Student: What is the target?

Tutor: A MarR family transcriptional regulator from Deinococcus, possibly just one domain of it. The site is mostly helical, with some loop residues.

Student: Here is the target sequence: MSPTDPEELALRLGQAIKAMHRLVSGGVMRNMQDEKQEQELSFSQVAALHQLRDCEMTVTALAERTSLSLPAASHLAERLVRRGLIGRTENPGNRREKLLTLTDLGRAHLARMDTAFSDTYVALFARVSPELLASTEANLRALVQELTSRPAGEPLPAVPETP

And here is the starting 66-residue minibinder: MFSLAYILLDDPELEFFKKNPKKAKEFVKELVKAQKPKSEEEAEEEEEFLSSQLRQAIRELEERRR

A model of the two together, with the target as the first chain:
Amino acid sequence: MSPTDPEELALRLGQAIKAMHRLVSGGVMRNMQDEKQEQELSFSQVAALHQLRDCEMTVTALAERTSLSLPAASHLAERLVRRGLIGRTENPGNRREKLLTLTDLGRAHLARMDTAFSDTYVALFARVSPELLASTEANLRALVQELTSRPAGEPLPAVPETP
Amino acid sequence: MFSLAYILLDDPELEFFKKNPKKAKEFVKELVKAQKPKSEEEAEEEEEFLSSQLRQAIRELEERRR
């Protein structure tokens, strides 16, 4: 085996990971084009629900987190309220702005989208040999283990250097 | 869930769209069309969202190249 430059190996691995990520992303896009359900969510609606899963927030904060204008975020929020996926509650810290919250129905919709994401992996890998899948999983697990086993206080590289 | 920037494009594709803004606009419109929006208003608002995500990804590319 040729002694290959570790930096070159890392760059090639990074490109392989990016290529795999792009294939997965394409599968997610195709699943969103599936018309079998009347209440399919758009990308912006899914993004909004994901933000609200982590914490309650005002429409102003939602606009910032989704990179929408305030009017567009307000329309998005109103559509989600009308569908029962989010709700509004009083904001004890600011009576001028209500807090948007995720409802149980909204949580159920996110769970369905998470299942669709997992189904993308199943479909993507459906015709790949089990042997290749198993060896790839083992190598990825080993890499994750090495990267997460770094001593506390030793930072990961902050930014890749670019020539 | 992933950032949309991670879902859609790699660095060569972002560079292409940075240099070809008309193609970037067409790409975003195709993504919106594939979601089959229920109204022109929904299509326009989704286009705004996806355009802002693309611009953010391009800005992040430029910052990495410094």

Tutor: All structures and outcomes here are computed, and none is confirmed by experiment. Each variant is compared with the parent, the best design so far, and every replacement is in the binder.

Student: What does D10->E + E46->G do?

Tutor: Predicted affinity decreases sharply, and no reliable pose emerges. In the parent, loop residue D10 rests against target K18, while E46, in helix 3, hydrogen bonds to target S42 and S44 and the backbone of F43 and S44. Glycine cannot supply those side-chain bonds, a plausible cause, though the replacements aren't separated.

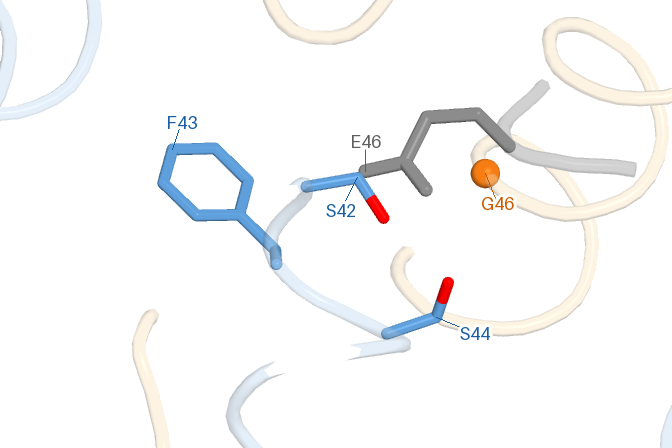
E46->G beside target S42, F43 and S44, with the old side chain gray, the new orange and target residues blue. These views use one predicted model apiece and draw its polar contacts as dashes; the description keeps to bonds found in a majority of the models.

Student: And I7->N + E48->T + Q56->K + R64->N?

Tutor: It ranks lower, with an uncertain pose. The parent's I7 backbone bonds to target S25, and E48 lies against target L68 while bonding to S69. Threonine may be too short to do likewise, but blame could be shared. Binder Q56 and R64 have no lasting contacts to lose.

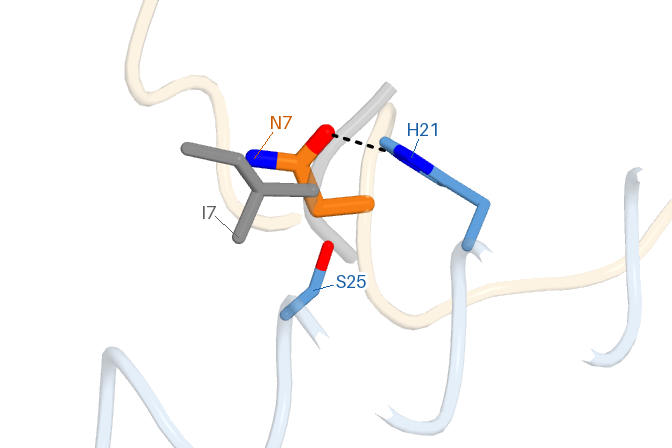
I7->N near target H21 and S25.

Student: What about E42->D alone, in helix 3?

Tutor: The predicted effect is negative. E42 forms a salt bridge with target R79. Aspartate keeps the charge on a shorter arm, but no dependable pose shows what it reaches.

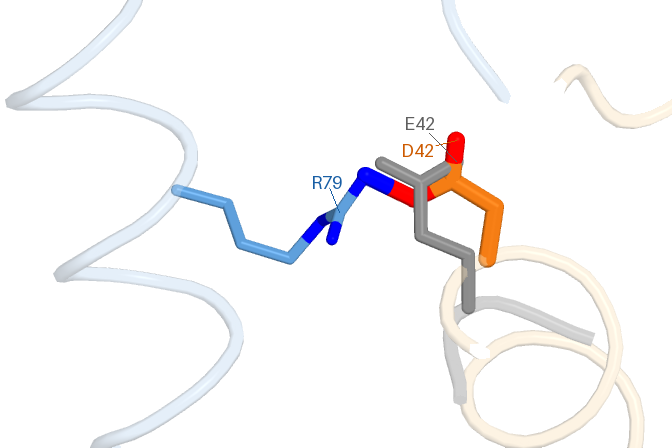
E42->D beside target R79.

Student: How does L31->F + E46->D fare?

Tutor: It ranks about level, so the parent stays. In a shifted pose, F31 in helix 2 packs against target M29 and F43, where leucine only grazed M29. D46 keeps the bonds to target S44 and the F43 backbone but loses S42. A shorter acid seems tolerable, at least alongside F31.

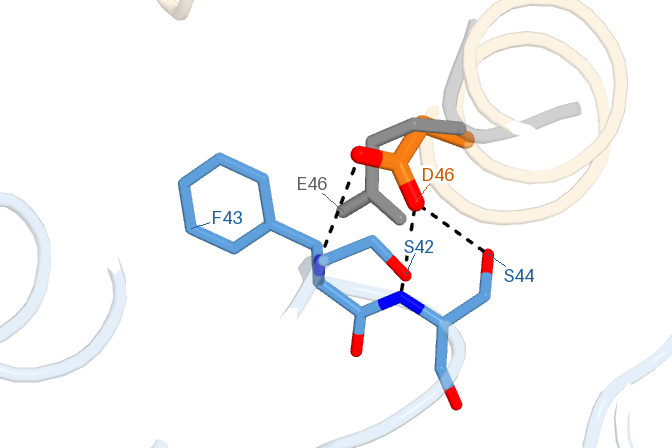
E46->D beside target S42, F43 and S44.

Student: Next is L4->Q + A34->L + E45->K + E46->Y.

Tutor: The calculation strongly disfavors it and leaves the pose unresolved. In the parent, L4 packs against target F43, A34 skims target Q33, and E45 engages target H75 and R79. Lysine may be repelled by that arginine, and tyrosine removes the acid at 46, but neither effect is isolated.

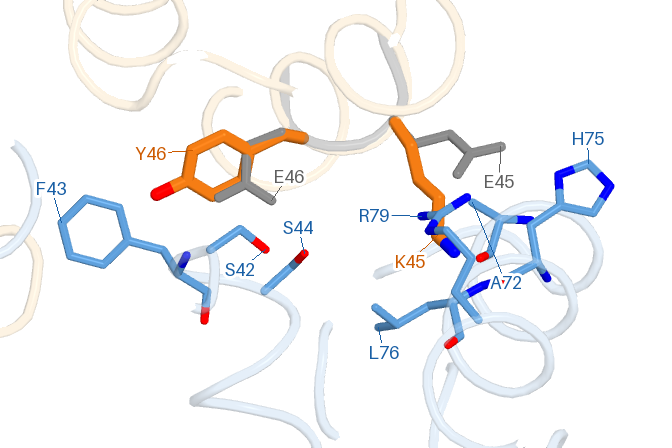
E46->Y + E45->K laid onto the parent's pose, near target S42, F43, S44, H75 and R79.

Student: What happens with M1->S + K38->E, both in loops?

Tutor: Predicted affinity increases, making this the parent. S1 brushes target T162, which methionine didn't, and binder position 38 loses its faint contact with the target's own E38. The pose moves, and binder I7 and D10 let go of target S25 and K18. These contacts don't explain the gain.

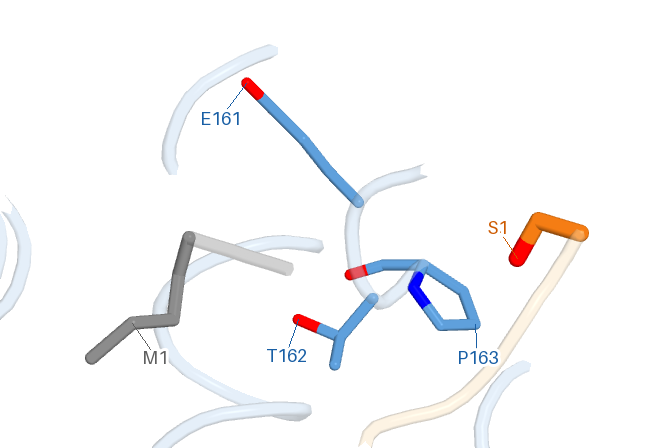
M1->S near target E161, T162 and P163, with the old binder laid onto the new pose.

Student: And E42->D on this parent?

Tutor: It is predicted to impair binding. E42 here only packs against target R79, while D42, in a shifted pose, adds a salt bridge. The contacts give no reason for the drop.

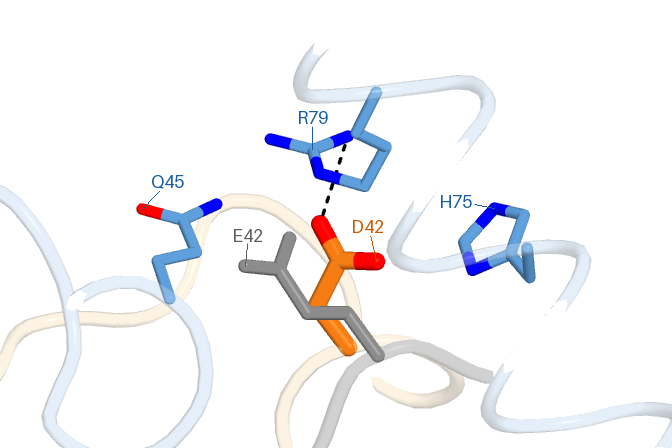
E42->D near target Q45, H75 and R79.

Student: What does A34->L + E42->R give?

Tutor: A large negative predicted effect, with no trustworthy pose. Leucine adds bulk in helix 2 beside target Q33, and arginine puts a positive charge where glutamate meets target R79. Repulsion is plausible, though A34->L could contribute.

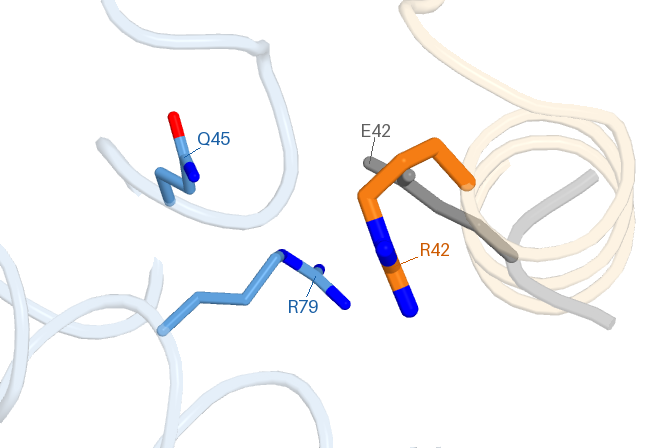
E42->R near target Q45 and R79.

Student: How about S3->F + L9->Q + L31->M + F49->V?

Tutor: It ranks far lower, and its placement is uncertain. The parent's S3 and L9 lack steady contacts, and L31 leans on target M29. F49, in helix 3, covers target F43, S44, A47 and T66. Valine probably cannot fill that space, though it isn't tested alone.

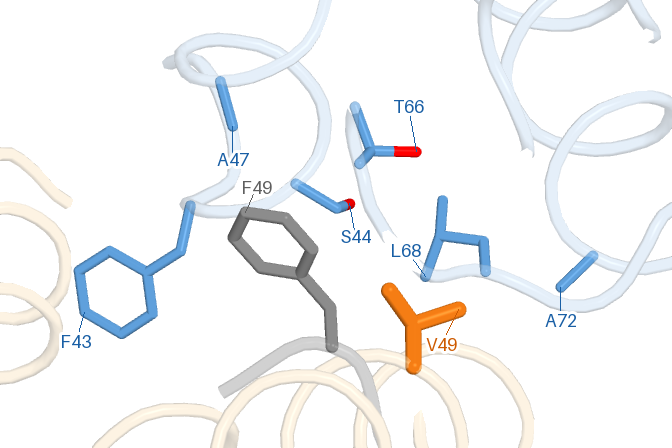
F49->V among target F43, S44, A47, T66 and L68.

Student: Does the loop replacement K36->D matter?

Tutor: The predicted effect is neutral, although the pose shifts. Neither side chain stays in touch with the target, which may be why reversing the charge matters little.

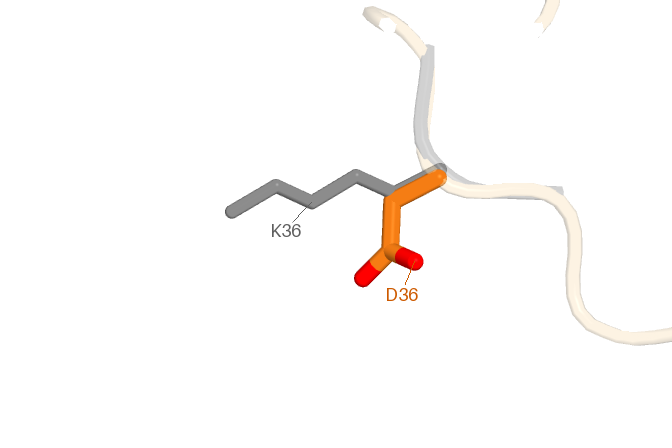
K36->D, with the old binder laid onto the new pose and no target residue close enough to draw.

Student: And L4->V, in the N-terminal loop?

Tutor: Predicted affinity is essentially unchanged. The pose adjusts and valine packs against target F43 as leucine does, so the smaller hydrophobic group seems sufficient.

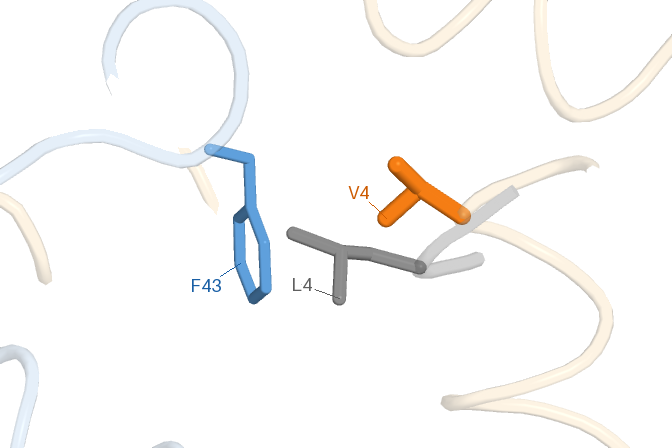
L4->V beside target F43, with the old binder laid onto the new pose.

Student: What about S52->T, in helix 3?

Tutor: It ranks about the same, so the parent still stands. Serine grazes target T66 and S67, and threonine only S67, suggesting a peripheral position.

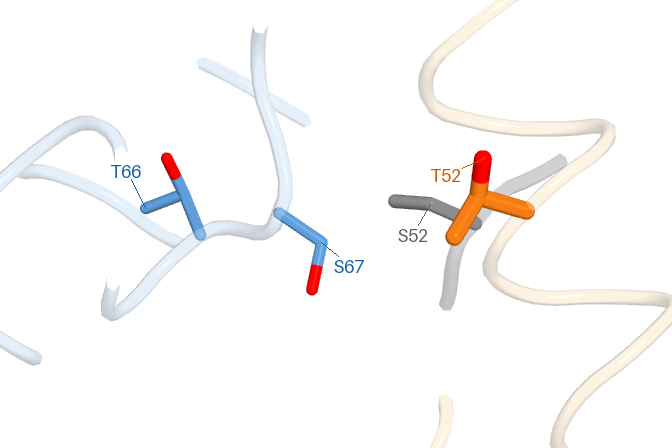
S52->T near target T66 and S67.

Student: What does E45->V do in that helix?

Tutor: It is predicted to improve binding and becomes the parent. Valine gives up glutamate's hydrogen bond to target H75 and salt bridge to R79, but keeps the packing on A72 and H75. As the pose shifts, binder E38 pairs with R79. That patch may suit a small nonpolar group, provided another acid serves the arginine.

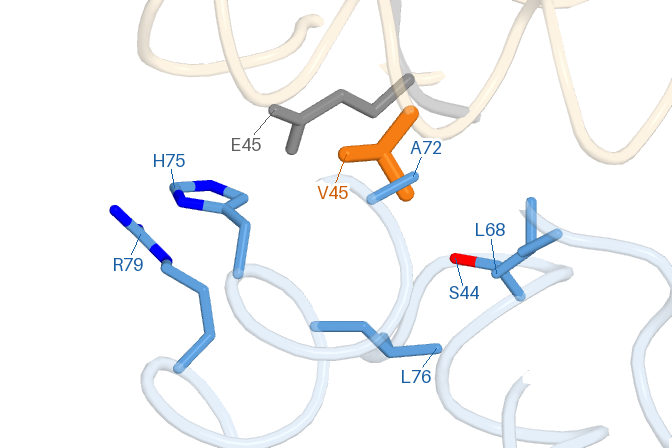
E45->V near target A72, H75 and R79.

Student: And F49->L?

Tutor: Predicted affinity decreases greatly. The pose moves, and leucine still meets target F43 and S44 but misses A47, which phenylalanine reaches. Hydrophobicity alone seems insufficient; the ring's size and flat shape probably matter.

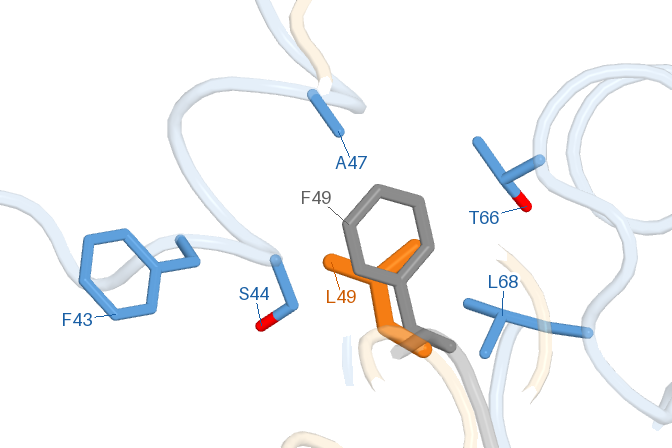
F49->L among target F43, S44, A47, T66 and L68.

Student: How does E46->A fare?

Tutor: It ranks much lower, without a credible pose. Alanine cannot accept glutamate's hydrogen bonds from target S42, S44 and the S44 backbone. As a lone replacement, it points to this side chain as an anchor.

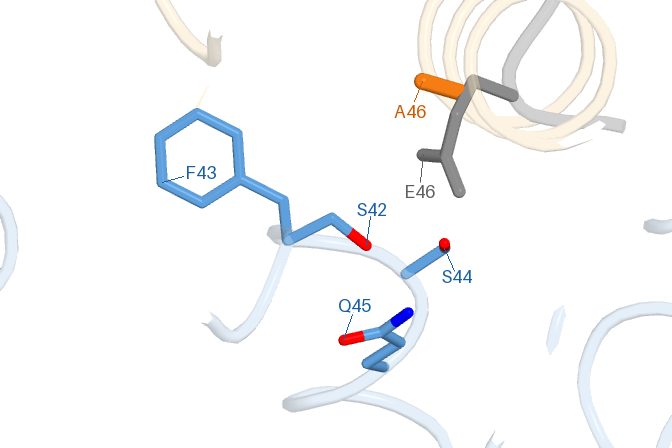
E46->A near target S42, F43, S44 and Q45.

Student: What does E42->D do on the current parent?

Tutor: The calculation favors it, and it is carried forward. D42 keeps the salt bridge to target R79 and adds a hydrogen bond to H75. Binder F49 also gains target T66 and L68, and E46 regains the F43 backbone. This replacement ranked lower in both parents bearing E45, so perhaps V45 leaves H75 available to aspartate.

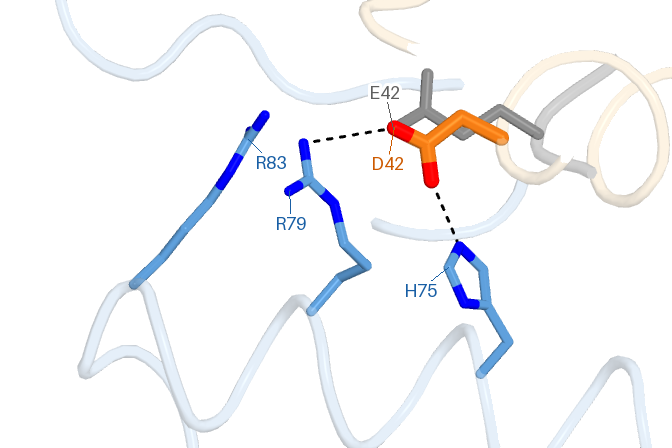
D42 replacing E42 near target H75, R79 and R83.

Student: Next is L4->V + P12->E + L31->K + E41->I.

Tutor: The predicted effect is positive, giving a new parent. In helix 3, I41 keeps glutamate's packing on target H75 without its hydrogen bond. V4 leaves target F43, K31 newly brushes it, and position 12 in helix 1 stays clear of the target. In the shifted pose, binder A5 takes up F43 and Y6 engages target Q33 and V46. No single replacement can be credited.

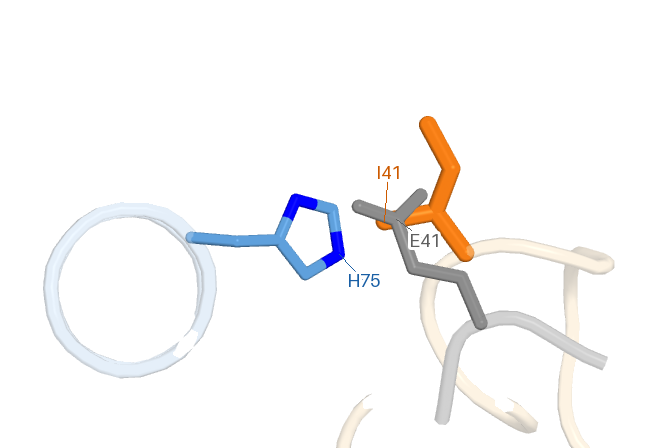
E41->I beside target H75.

Student: And D11->E + E38->D + E46->K + E48->D?

Tutor: It is predicted to impair binding severely, and no firm pose results. The parent's D11 has no steady contact, but its E38 bridges to target R79 and R82, and E48 bonds to target S69. Shortening those acids may hurt, as may lysine at 46, which cannot accept hydrogen bonds from the target backbone.

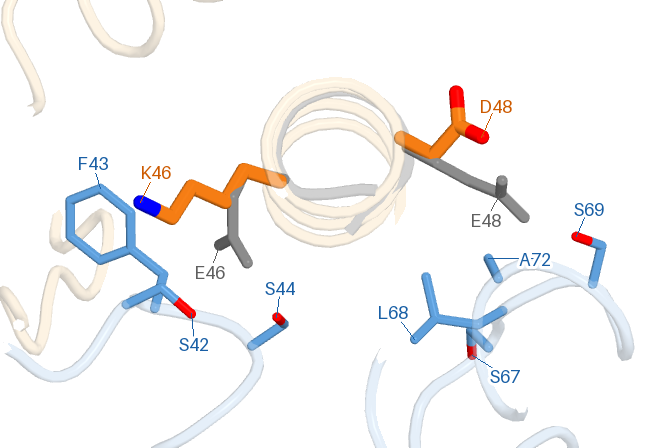
E46->K + E48->D laid onto the parent's pose, near target S42, F43, S44, L68 and S69.

Student: What about E48->D alone?

Tutor: It ranks far lower. Glutamate packs against target L68 and bonds to both the side chain and backbone of S69. Aspartate loses those bonds and only skims L68 as the pose shifts. The charge is the same, so reach appears decisive.

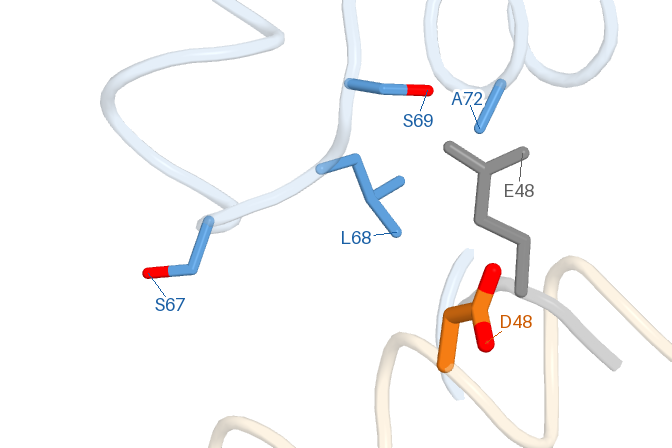
E48->D near target S67, L68, S69 and A72.

Student: Which design is best overall?

Tutor: The one carrying M1->S + L4->V + P12->E + L31->K + K38->E + E41->I + E42->D + E45->V. It ranks far higher than the start, with a confidently predicted interface.

Its sequence is: SFSVAYILLDDEELEFFKKNPKKAKEFVKEKVKAQKPESEIDAEVEEEFLSSQLRQAIRELEERRR

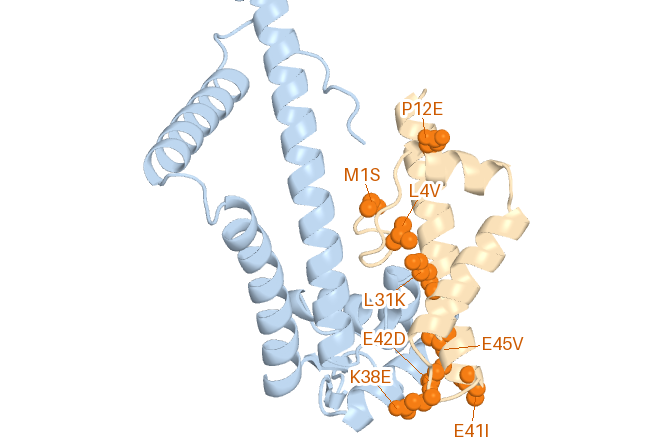
The final complex, with the target pale blue, the binder pale orange and side chains that differ from the start as orange spheres.

Student: So what does this target want from a binder?

Tutor: The predictions favor an interface built on helix 3. Position 46 wants an acid for the target's S42 to S44 stretch, 48 needs glutamate's reach to target S69, and 49 wants phenylalanine against target F43 and A47. Valine at 45 suits target A72 and H75, and isoleucine at 41 is accommodated beside H75. Acids at 38 and 42 complement target R79, with aspartate at 42 favored only in a parent bearing V45. Binder Q35 and the N-terminal loop, especially Y6, extend the modelled interface.

The calculation argues against removing the acid at 46, shortening 48 or shrinking 49. Less certainly, it also disfavors positive charges facing target R79.